The starting design is a 76-residue helical minibinder, set against a NIPSNAP family protein from Actinoplanes, or possibly one domain of it.

Target sequence: MITCVVHYTIDPAQIPAFERFAHEWMRLVAAHGGIHHGYFLPAEGASDRAEALFSFDSLAAYEQYRTRFGVDPEFIAADRIRDESGCVLRYERTFMRPLLPPAA

Starting binder sequence: GSVLEELLPVLRRLLKNPADKEDREEFARLMDYADADELKIVYAEAVRDAGYDPGQFSKIRVALADKIEEKAKEEQ

Predicted structure:
């Protein structure tokens, strides 16, 4: 299993739109063979940083999932939230090996 | 060539300089001649460029998405 960590720089004035964007992407990842571990929004410290973590069985599985970006209407709709609001200023992805706590 | 073959080079220039007025006008003109399937290919490339500032370029992506919807309705 491989985990993608997305490091966001966001517009603090557009956090409500970022939350709508995040909710759509959590649903899309889960619907397309991934496990979403959640979005983490500013609380203390920097007001403009957020993190998202999600996993796929492999990098190959992730790359297959990416073929839907900009193609399927539901992915386009999620991207419109970002693009119309300007809530994401930059992002970067880091792929990591997960070490997760046991299921409860 | 095809309208797609003309659109992609203009998109790539806009990725580097989204404020270029001549390229924005040329892109808008070319979008009118493309069908929905061609525009989806262009949109997919516009979305997959990681780390790009969504500011000025996000308007180009919105225009593409709007045109795709417009072309799809014309087919119904």
């Amino acid at each position: 299993m491989i985990t993608c960590v997305v490091h966001y720089t966001i517009d603090p004035a557009q956090i409500p739109a970022f939350e709508r964007f995040a909710h759509e992407w959590m649903r899309l990842v889960a619907a397309h063979g991934g496990i979403h571990h959640g979005y983490f929004l500013p609380a203390e410290g920097a007001s403009d940083r957020a993190e998202a973590l999600f996993s796929f069985d492999s990098l190959a599985a992730y790359e297959q999932y990416r073929t839907r970006f900009g193609v399927d209407p539901e992915f386009i709709a999620a991207d419109r939230i970002r693009d119309e609001s300007g809530c994401v200023l930059r992002y970067e992805r880091t792929f990591m090996r997960p070490l997760l706590p046991p299921a409860a | 060539g095809s309208v797609l073959e003309e659109l992609l080079p203009v998109l790539r220039r806009l990725l580097k300089n989204p404020a270029d007025k001549e390229d924005r006008e040329e892109f808008a003109r070319l979008m009118d001649y493309a069908d929905a399937d061609e525009l989806k290919i262009v949109y997919a490339e516009a979305v997959r460029d990681a780390g790009y500032d969504p500011g000025q370029f996000s308007k180009i992506r919105v225009a593409l998405a709007d045109k795709i919807e417009e072309k799809a309705k014309e087919e119904q």

The binder meets the target with its third helix, its fourth helix and the loop between them. From helix 3, Y43 rests against the target's G70 and I76, and from the loop, A50 lies on the target's strand residue Y91. Helix 4 supplies the rest, beginning with P54 against the target's V88 and L89. The binder's S58, R61 and V62 gather around D83 on a target helix, with V62 also reaching E84. R61 forms a salt bridge with D83 while sitting near the like charge of the target's R82, and the binder's D66 pairs with the target's R80.

Every structure and every shift in binding described here comes from computation, with nothing measured in the laboratory. Each mutant is built on the running best and compared with it, and the starting design holds that place to begin with.

The first mutant combines Y43→K and A65→W, and it is less likely to bind, by the model. Y43 had laid its ring against the target's G70 and I76, while A65, on helix 4, only grazed the target's I76 and R80. The mutant cannot be placed on the target with confidence, so there are no new contacts to read. Lysine may be a poor substitute for a flat ring, or tryptophan may be too large, and this pair cannot tell us which.

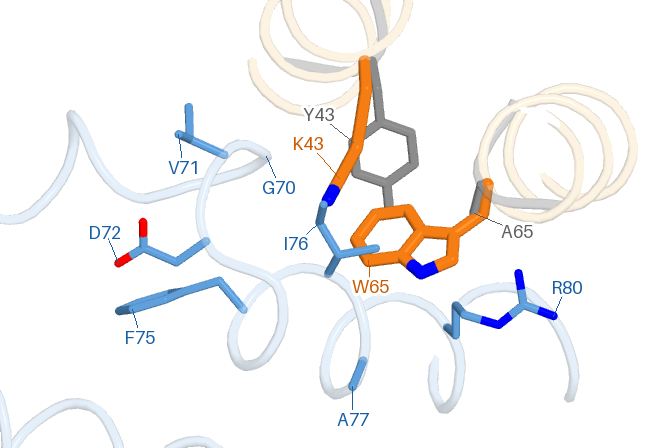
Y43→K and A65→W, laid onto the earlier pose near the target's G70, I76 and R80, with old side chains gray, new ones orange and target residues blue. Only one of the repeated predictions is pictured each time, with dashes for its possible hydrogen bonds; a bond that most other predictions lack is treated as absent in the text.

S58→F, on helix 4, is inferior by the score. The small serine sat against the target's D83, and with phenylalanine there the model finds no reliable arrangement. A bulky ring with no polar group is plausibly an awkward neighbor for a carboxylate at such close range.

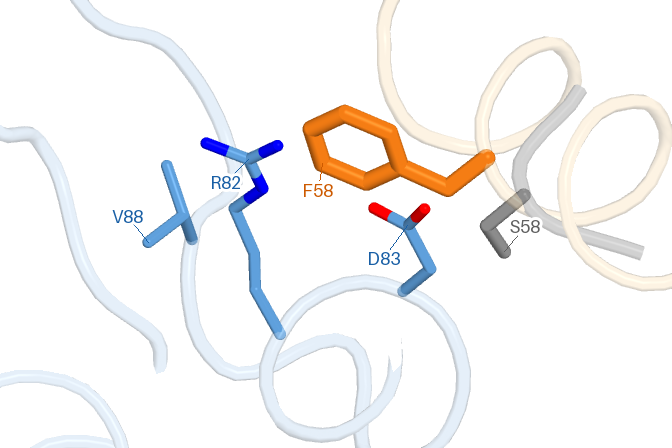
S58→F beside the target's R82, D83 and V88.

Making A50→S and S58→A together also leaves the binder less likely to bind, by the model. The binder's A50 had touched the target's Y91 and its S58 the target's D83, but the mutant's placement is uncertain. One change adds a hydroxyl beside an aromatic ring and the other removes one beside an acid. Either could be responsible.

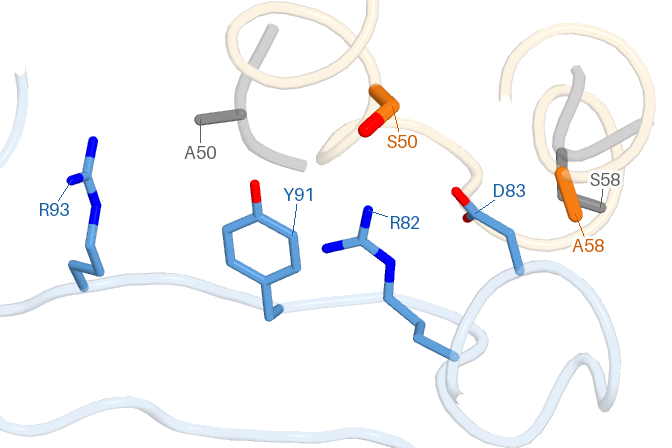
A50→S and S58→A, laid onto the earlier pose, with the target's R82, D83, Y91 and R93.

Next come R61→I and D66→E, both on helix 4, and the pair is inferior by the score. The original residues made salt bridges to the target's D83 and R80, respectively, and no trustworthy complex emerges without them. Isoleucine removes any repulsion from the target's R82 but gives up the attraction to D83, while glutamate keeps its charge and extends its reach. The lost bridge to D83 is a reasonable suspect, though it is not tested alone.

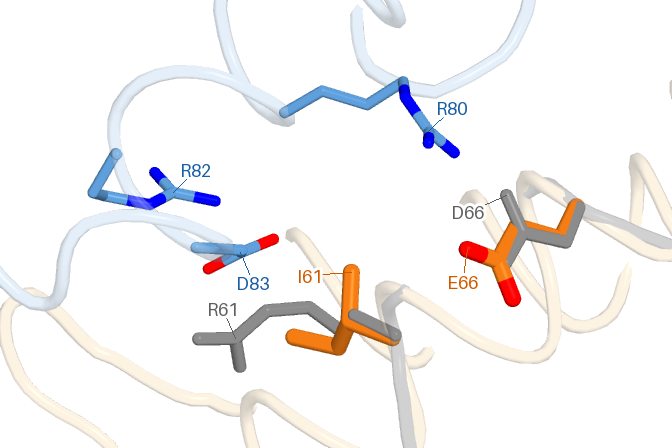
R61→I and D66→E, laid onto the earlier pose, near the target's R80, R82 and D83.

D49→Y leaves the score essentially level. Neither the aspartate nor the tyrosine at this binder loop position keeps up a contact with the target, which probably explains why so different a side chain matters so little. The change is not kept.

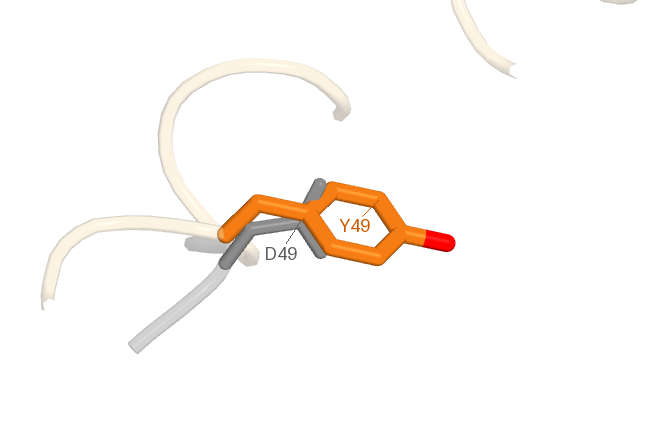
D49→Y, with no target residue close enough to draw.

With D53→S, further along the loop, the binder is about as likely to bind as before, by the model. D53 only brushed the target's L89. The serine settles against the target's Y91, but the binder's A50 loses its own contact with that ring. One small contact appears to replace another, and the starting design remains the running best.

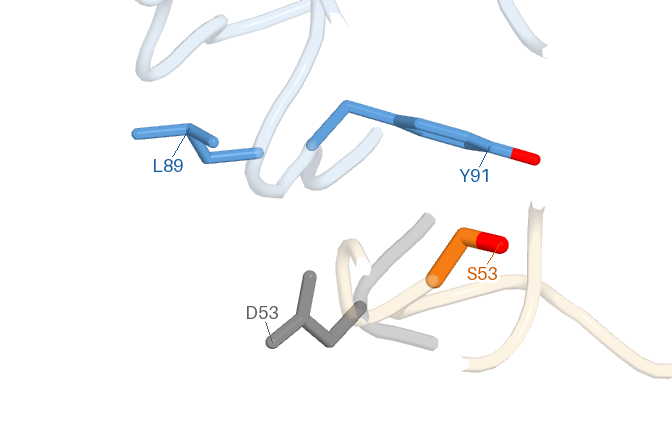
D53→S with the target's L89 and Y91.

The score rates A50→L inferior. Alanine had fitted against the target's Y91, whereas the leucine mutant has no dependable position on the target. Leucine often pairs well with an aromatic ring, so the likely trouble is a lack of room at this point in the loop.

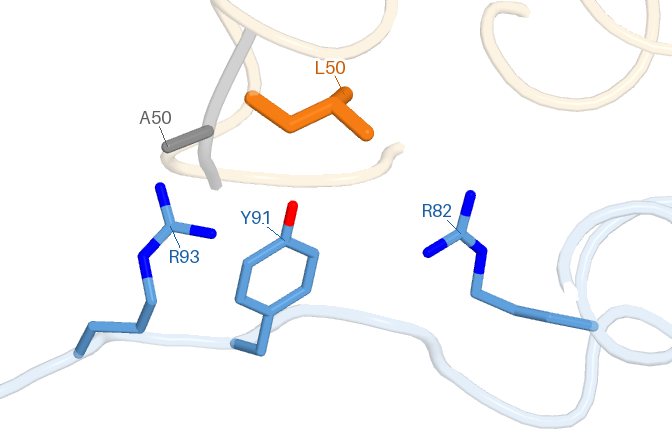
A50→L near the target's R82, Y91 and R93.

R48→E, a charge reversal in the same loop, is less likely to bind, by the model. The binder's arginine made only glancing contact with the target's R66, T67 and F69, yet replacing it leaves the docking unresolved. The contacts do not explain this, particularly since an acid might be expected to suit the nearby R66.

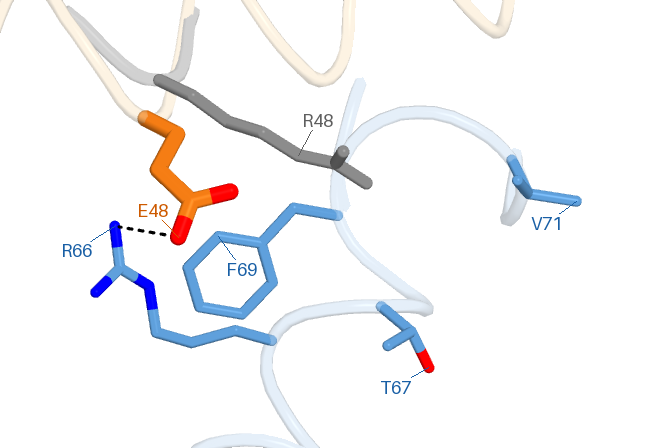
R48→E with the target's R66, T67, F69 and V71.

A65→F is superior by the score and becomes the running best. Where the binder's alanine scarcely reached the target's I76 and R80, phenylalanine lies against both. The ring probably fills a gap, covering the nonpolar isoleucine and the hydrocarbon stretch of the arginine. Further back along helix 4, G55 also gains a backbone-to-backbone hydrogen bond with the target's L89. Notice that this position can take an aromatic ring, although that does not clear the larger tryptophan of blame in the first mutant.

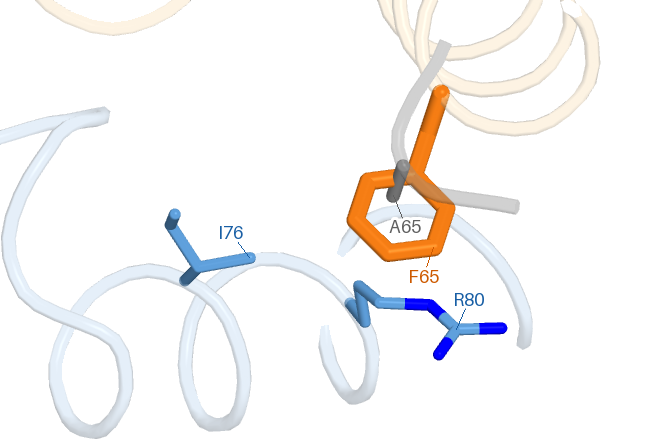
A65→F with the target's I76 and R80.

P54→R, at the start of helix 4, makes little difference to the score. In the running best, the proline lies against the target's R90 and Y91. Arginine stays against Y91 and hydrogen bonds to it, but no longer rests on R90, while the binder's R48 picks up a hydrogen bond to the backbone of the target's F69. New hydrogen bonds need not give a net gain, in part because polar groups must shed water to form them. Proline stays.

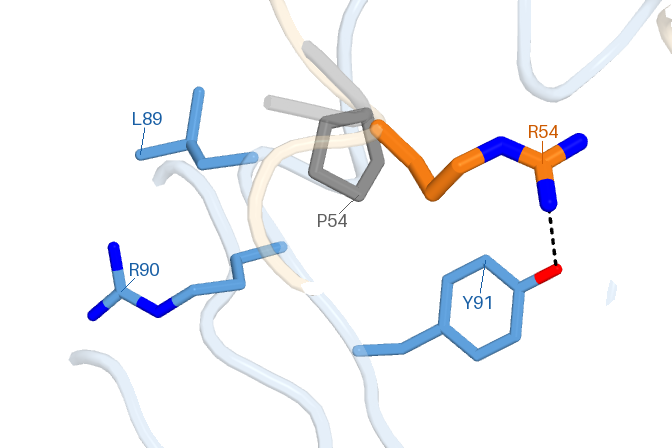
P54→R beside the target's L89, R90 and Y91.

Y43→V is far less likely to bind, by the model. The binder's tyrosine spanned the target's G70 and I76, and with valine the complex can no longer be modelled convincingly. Glycine has no side chain, so it leaves a stretch of backbone open for a flat ring to cover. Valine is nonpolar but probably too short for the job. Because this change comes alone, it points directly to the importance of Y43.

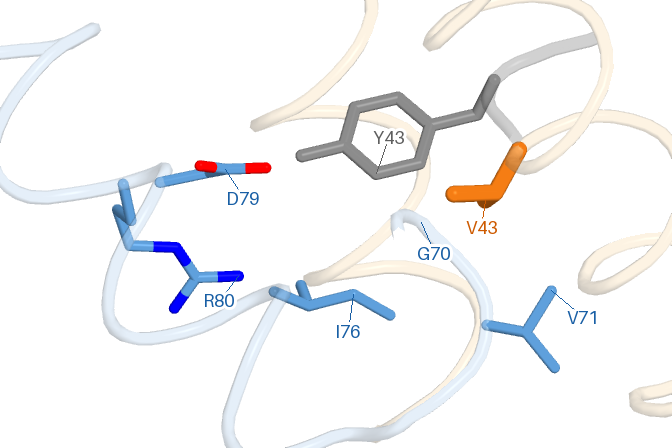
Y43→V with the target's G70, V71, I76, D79 and R80.

The mutant carrying G55→W and V62→L comes out inferior by the score. Tryptophan leans on the target's G86 and L89, but the backbone hydrogen bond that glycine made with L89 is gone. Leucine touches the target's D83 and E84, where valine in the running best touches only D83. The extra bulk may not repay the lost hydrogen bond, though the two changes cannot be judged separately.

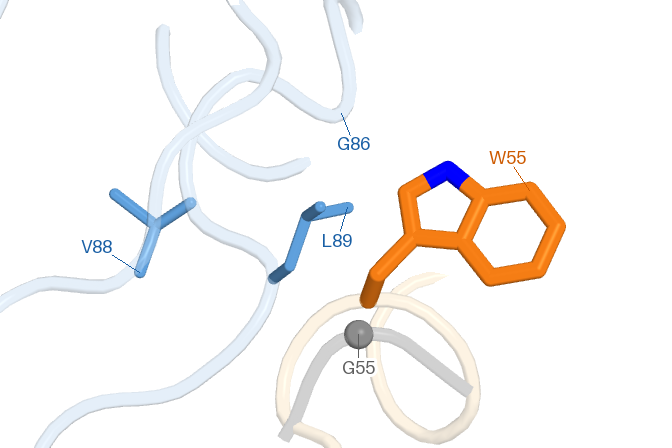
G55→W with the target's G86, V88 and L89.

G55→R makes the binder more likely to bind, by the model, and joins F65 in the running best. In place of glycine's backbone bond to the target's L89, arginine lies along L89 and D11, forms a salt bridge with D11 and hydrogen bonds to the backbone of the target's G86. The binder's P54 also comes to rest on L89. This patch seems to suit both parts of an arginine, offering a nonpolar surface for its stem and oxygen atoms for its charged tip.

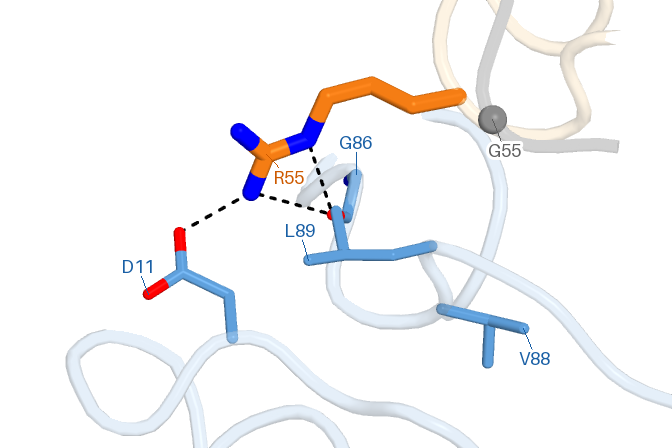
G55→R with the target's D11, G86, V88 and L89.

Together, A44→L and S58→N are far inferior by the score. In the running best, A44 on helix 3 just skims the target's G70 and V71, and S58 nestles against the target's D83 with a hydrogen bond. The mutant binder shifts its position, so that L44 meets the target's L59 and F95 and N58 lies loosely near the target's T67, F69 and V71. The binder's Y43 loses its hold on G70 and I76, and its V47 leaves F69. Either enlarged side chain could have dislodged the original fit.

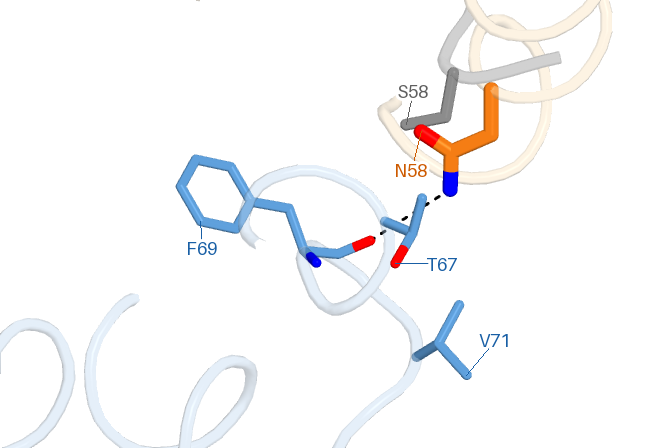
S58→N near the target's T67, F69 and V71, with the old binder laid onto the new pose.

By the model, R48→D is much less likely to bind. At this stage the binder's R48 has a hydrogen bond involving backbone with the target's R66, and the aspartate mutant yields no credible placement. The result echoes R48→E. Perhaps an acid here unsettles the loop as it is currently shaped, but the contacts offer no firm explanation.

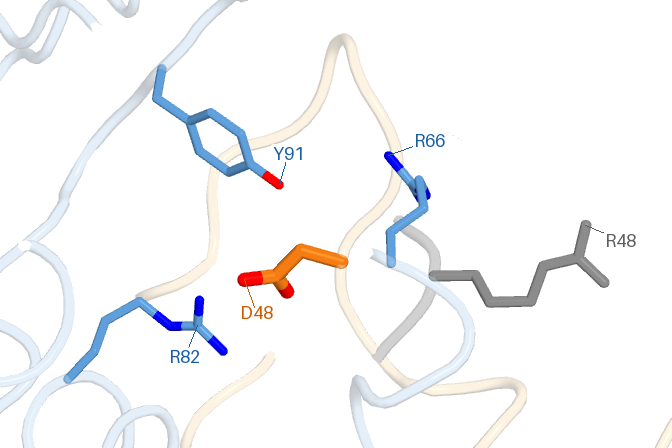
R48→D, laid onto the earlier pose, with the target's R66, R82 and Y91.

Pairing R55→L with D66→Q gives a mutant that is inferior by the score. Leucine sits among the target's R82, V88, L89, R90 and Y91, and the binder's P54 gains a contact with Y91, but the salt bridge to D11 and the hydrogen bond to G86 disappear. Binder position 66 by now has no lasting contact with the target, whether as aspartate or glutamine. That makes the loss of arginine's polar bonds the likelier cause, although it is not isolated.

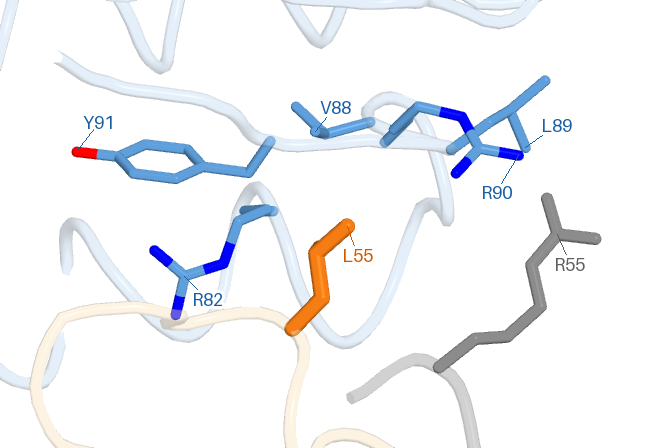
R55→L among the target's R82, V88, L89, R90 and Y91, with the old binder laid onto the new pose.

R48→D together with P54→A is more likely to bind, by the model, and both changes enter the running best. The binder's D48 gives up the hydrogen bond to the target's R66 and only lightly touches R66 and R93. Proline had rested on the target's L89 and R90, whereas alanine lies on Y91 and bonds backbone to backbone with L89. More backbone bonds form nearby, from the binder's G51 to the target's Y91 and from its R55 to V88 and L89, while its A50 leaves Y91.

Unlike proline, alanine has a backbone NH to donate and no ring to constrain the chain, which may let this segment settle along the target's strand. Since R48→D alone did so poorly on the same design, its effect evidently depends on position 54. P54→A is not tried alone, so we cannot say whether the aspartate helps or is merely tolerated.

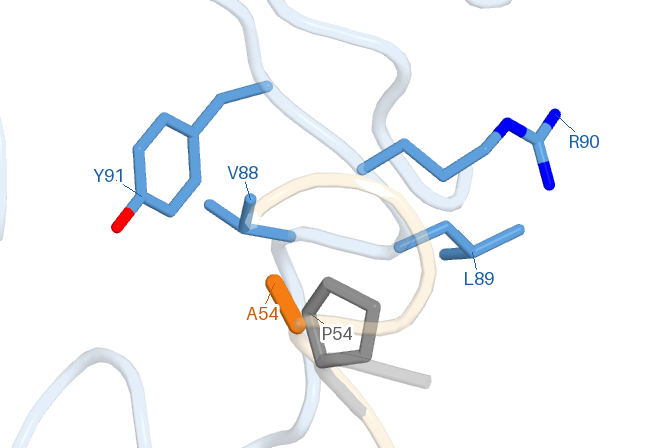
P54→A with the target's V88, L89, R90 and Y91.

A50→S, now on its own, is neither superior nor inferior by the score. The binder's alanine no longer has a regular partner on the target, and serine only just reaches Y91. The binder's D48 gains a backbone hydrogen bond with the target's Y91, and its D49 gains one with R93 as well as a salt bridge to R66, all without a clear benefit. The change is left out. Because the loop's contacts have altered, this result does not settle the earlier pairing with S58→A.

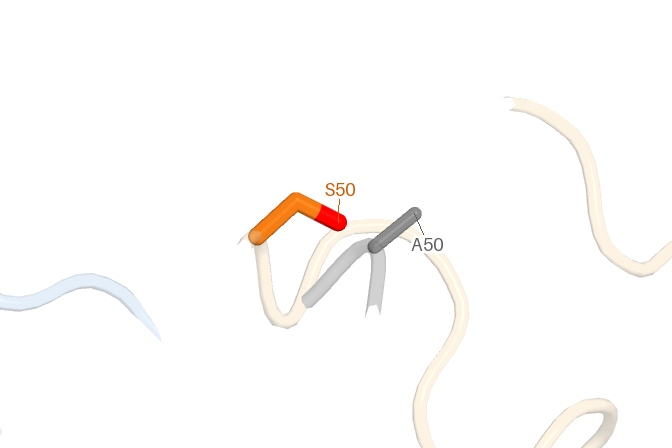
A50→S, with no target residue near enough to be shown.

With D53→Y and V62→I, the binder is less likely to bind, by the model. D53 was at the fringe of the target's L89 and R90, and tyrosine merely grazes L89. V62 touches both D83 and E84 on the target in the running best, while isoleucine keeps only D83, and the binder's A54 gains a contact with the target's R90. These small differences do not clearly account for the decline or assign it to either change.

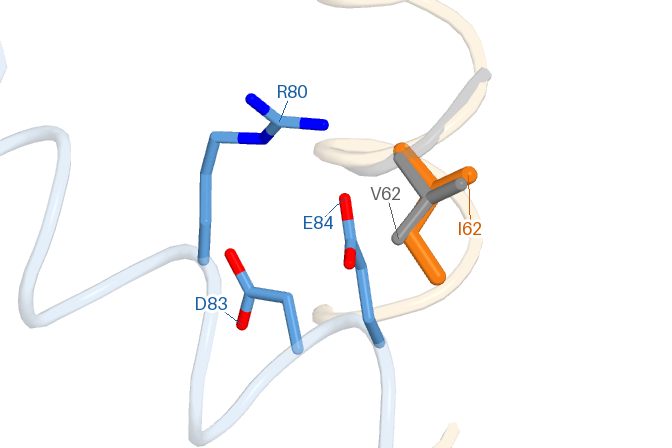
V62→I with the target's R80, D83 and E84.

The best design overall therefore carries R48→D, P54→A, G55→R and A65→F. It is far superior to the starting design by the score, and its interface is predicted with confidence.

Final binder sequence: GSVLEELLPVLRRLLKNPADKEDREEFARLMDYADADELKIVYAEAVDDAGYDARQFSKIRVALFDKIEEKAKEEQ

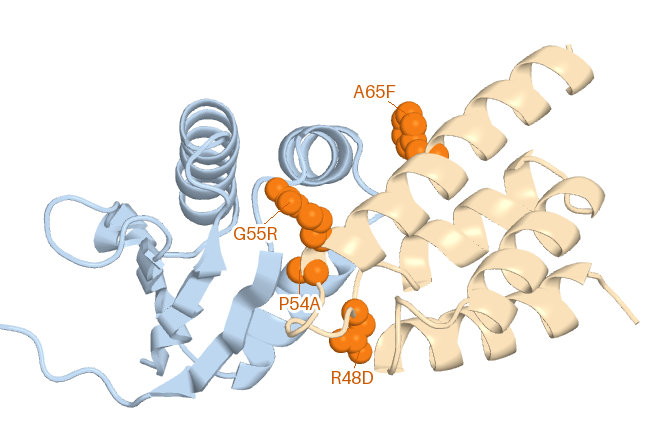
The whole final complex, with the target pale blue, the binder pale orange and the side chains that differ from the start as orange spheres.

For this target, the predictions favor two aromatic rings around its I76: the binder's Y43, which also covers G70, and F65, which also lies on R80. The binder's V47 adds nonpolar contact with the target's F69 and G70. Around the target's D83, the favored arrangement is a small hydrogen-bonding serine at binder position 58, an arginine at 61 for the salt bridge and a compact valine at 62, though much of the evidence for these comes from paired changes.

Along the target's V88, L89 and Y91, the predictions favor backbone hydrogen bonds from binder positions 51, 54 and 55, with alanine at 54. Position 55 does best with arginine, which reaches the target's D11 and G86. The binder's D49 hydrogen bonds to Y91 in the final model, although that position accepted tyrosine earlier. The predictions argue against a short side chain at binder position 43, bulk at 50 or 58, and an acid at 48 while proline remains at 54. They also give no support to large nonpolar residues at 55, where they cannot make arginine's polar bonds.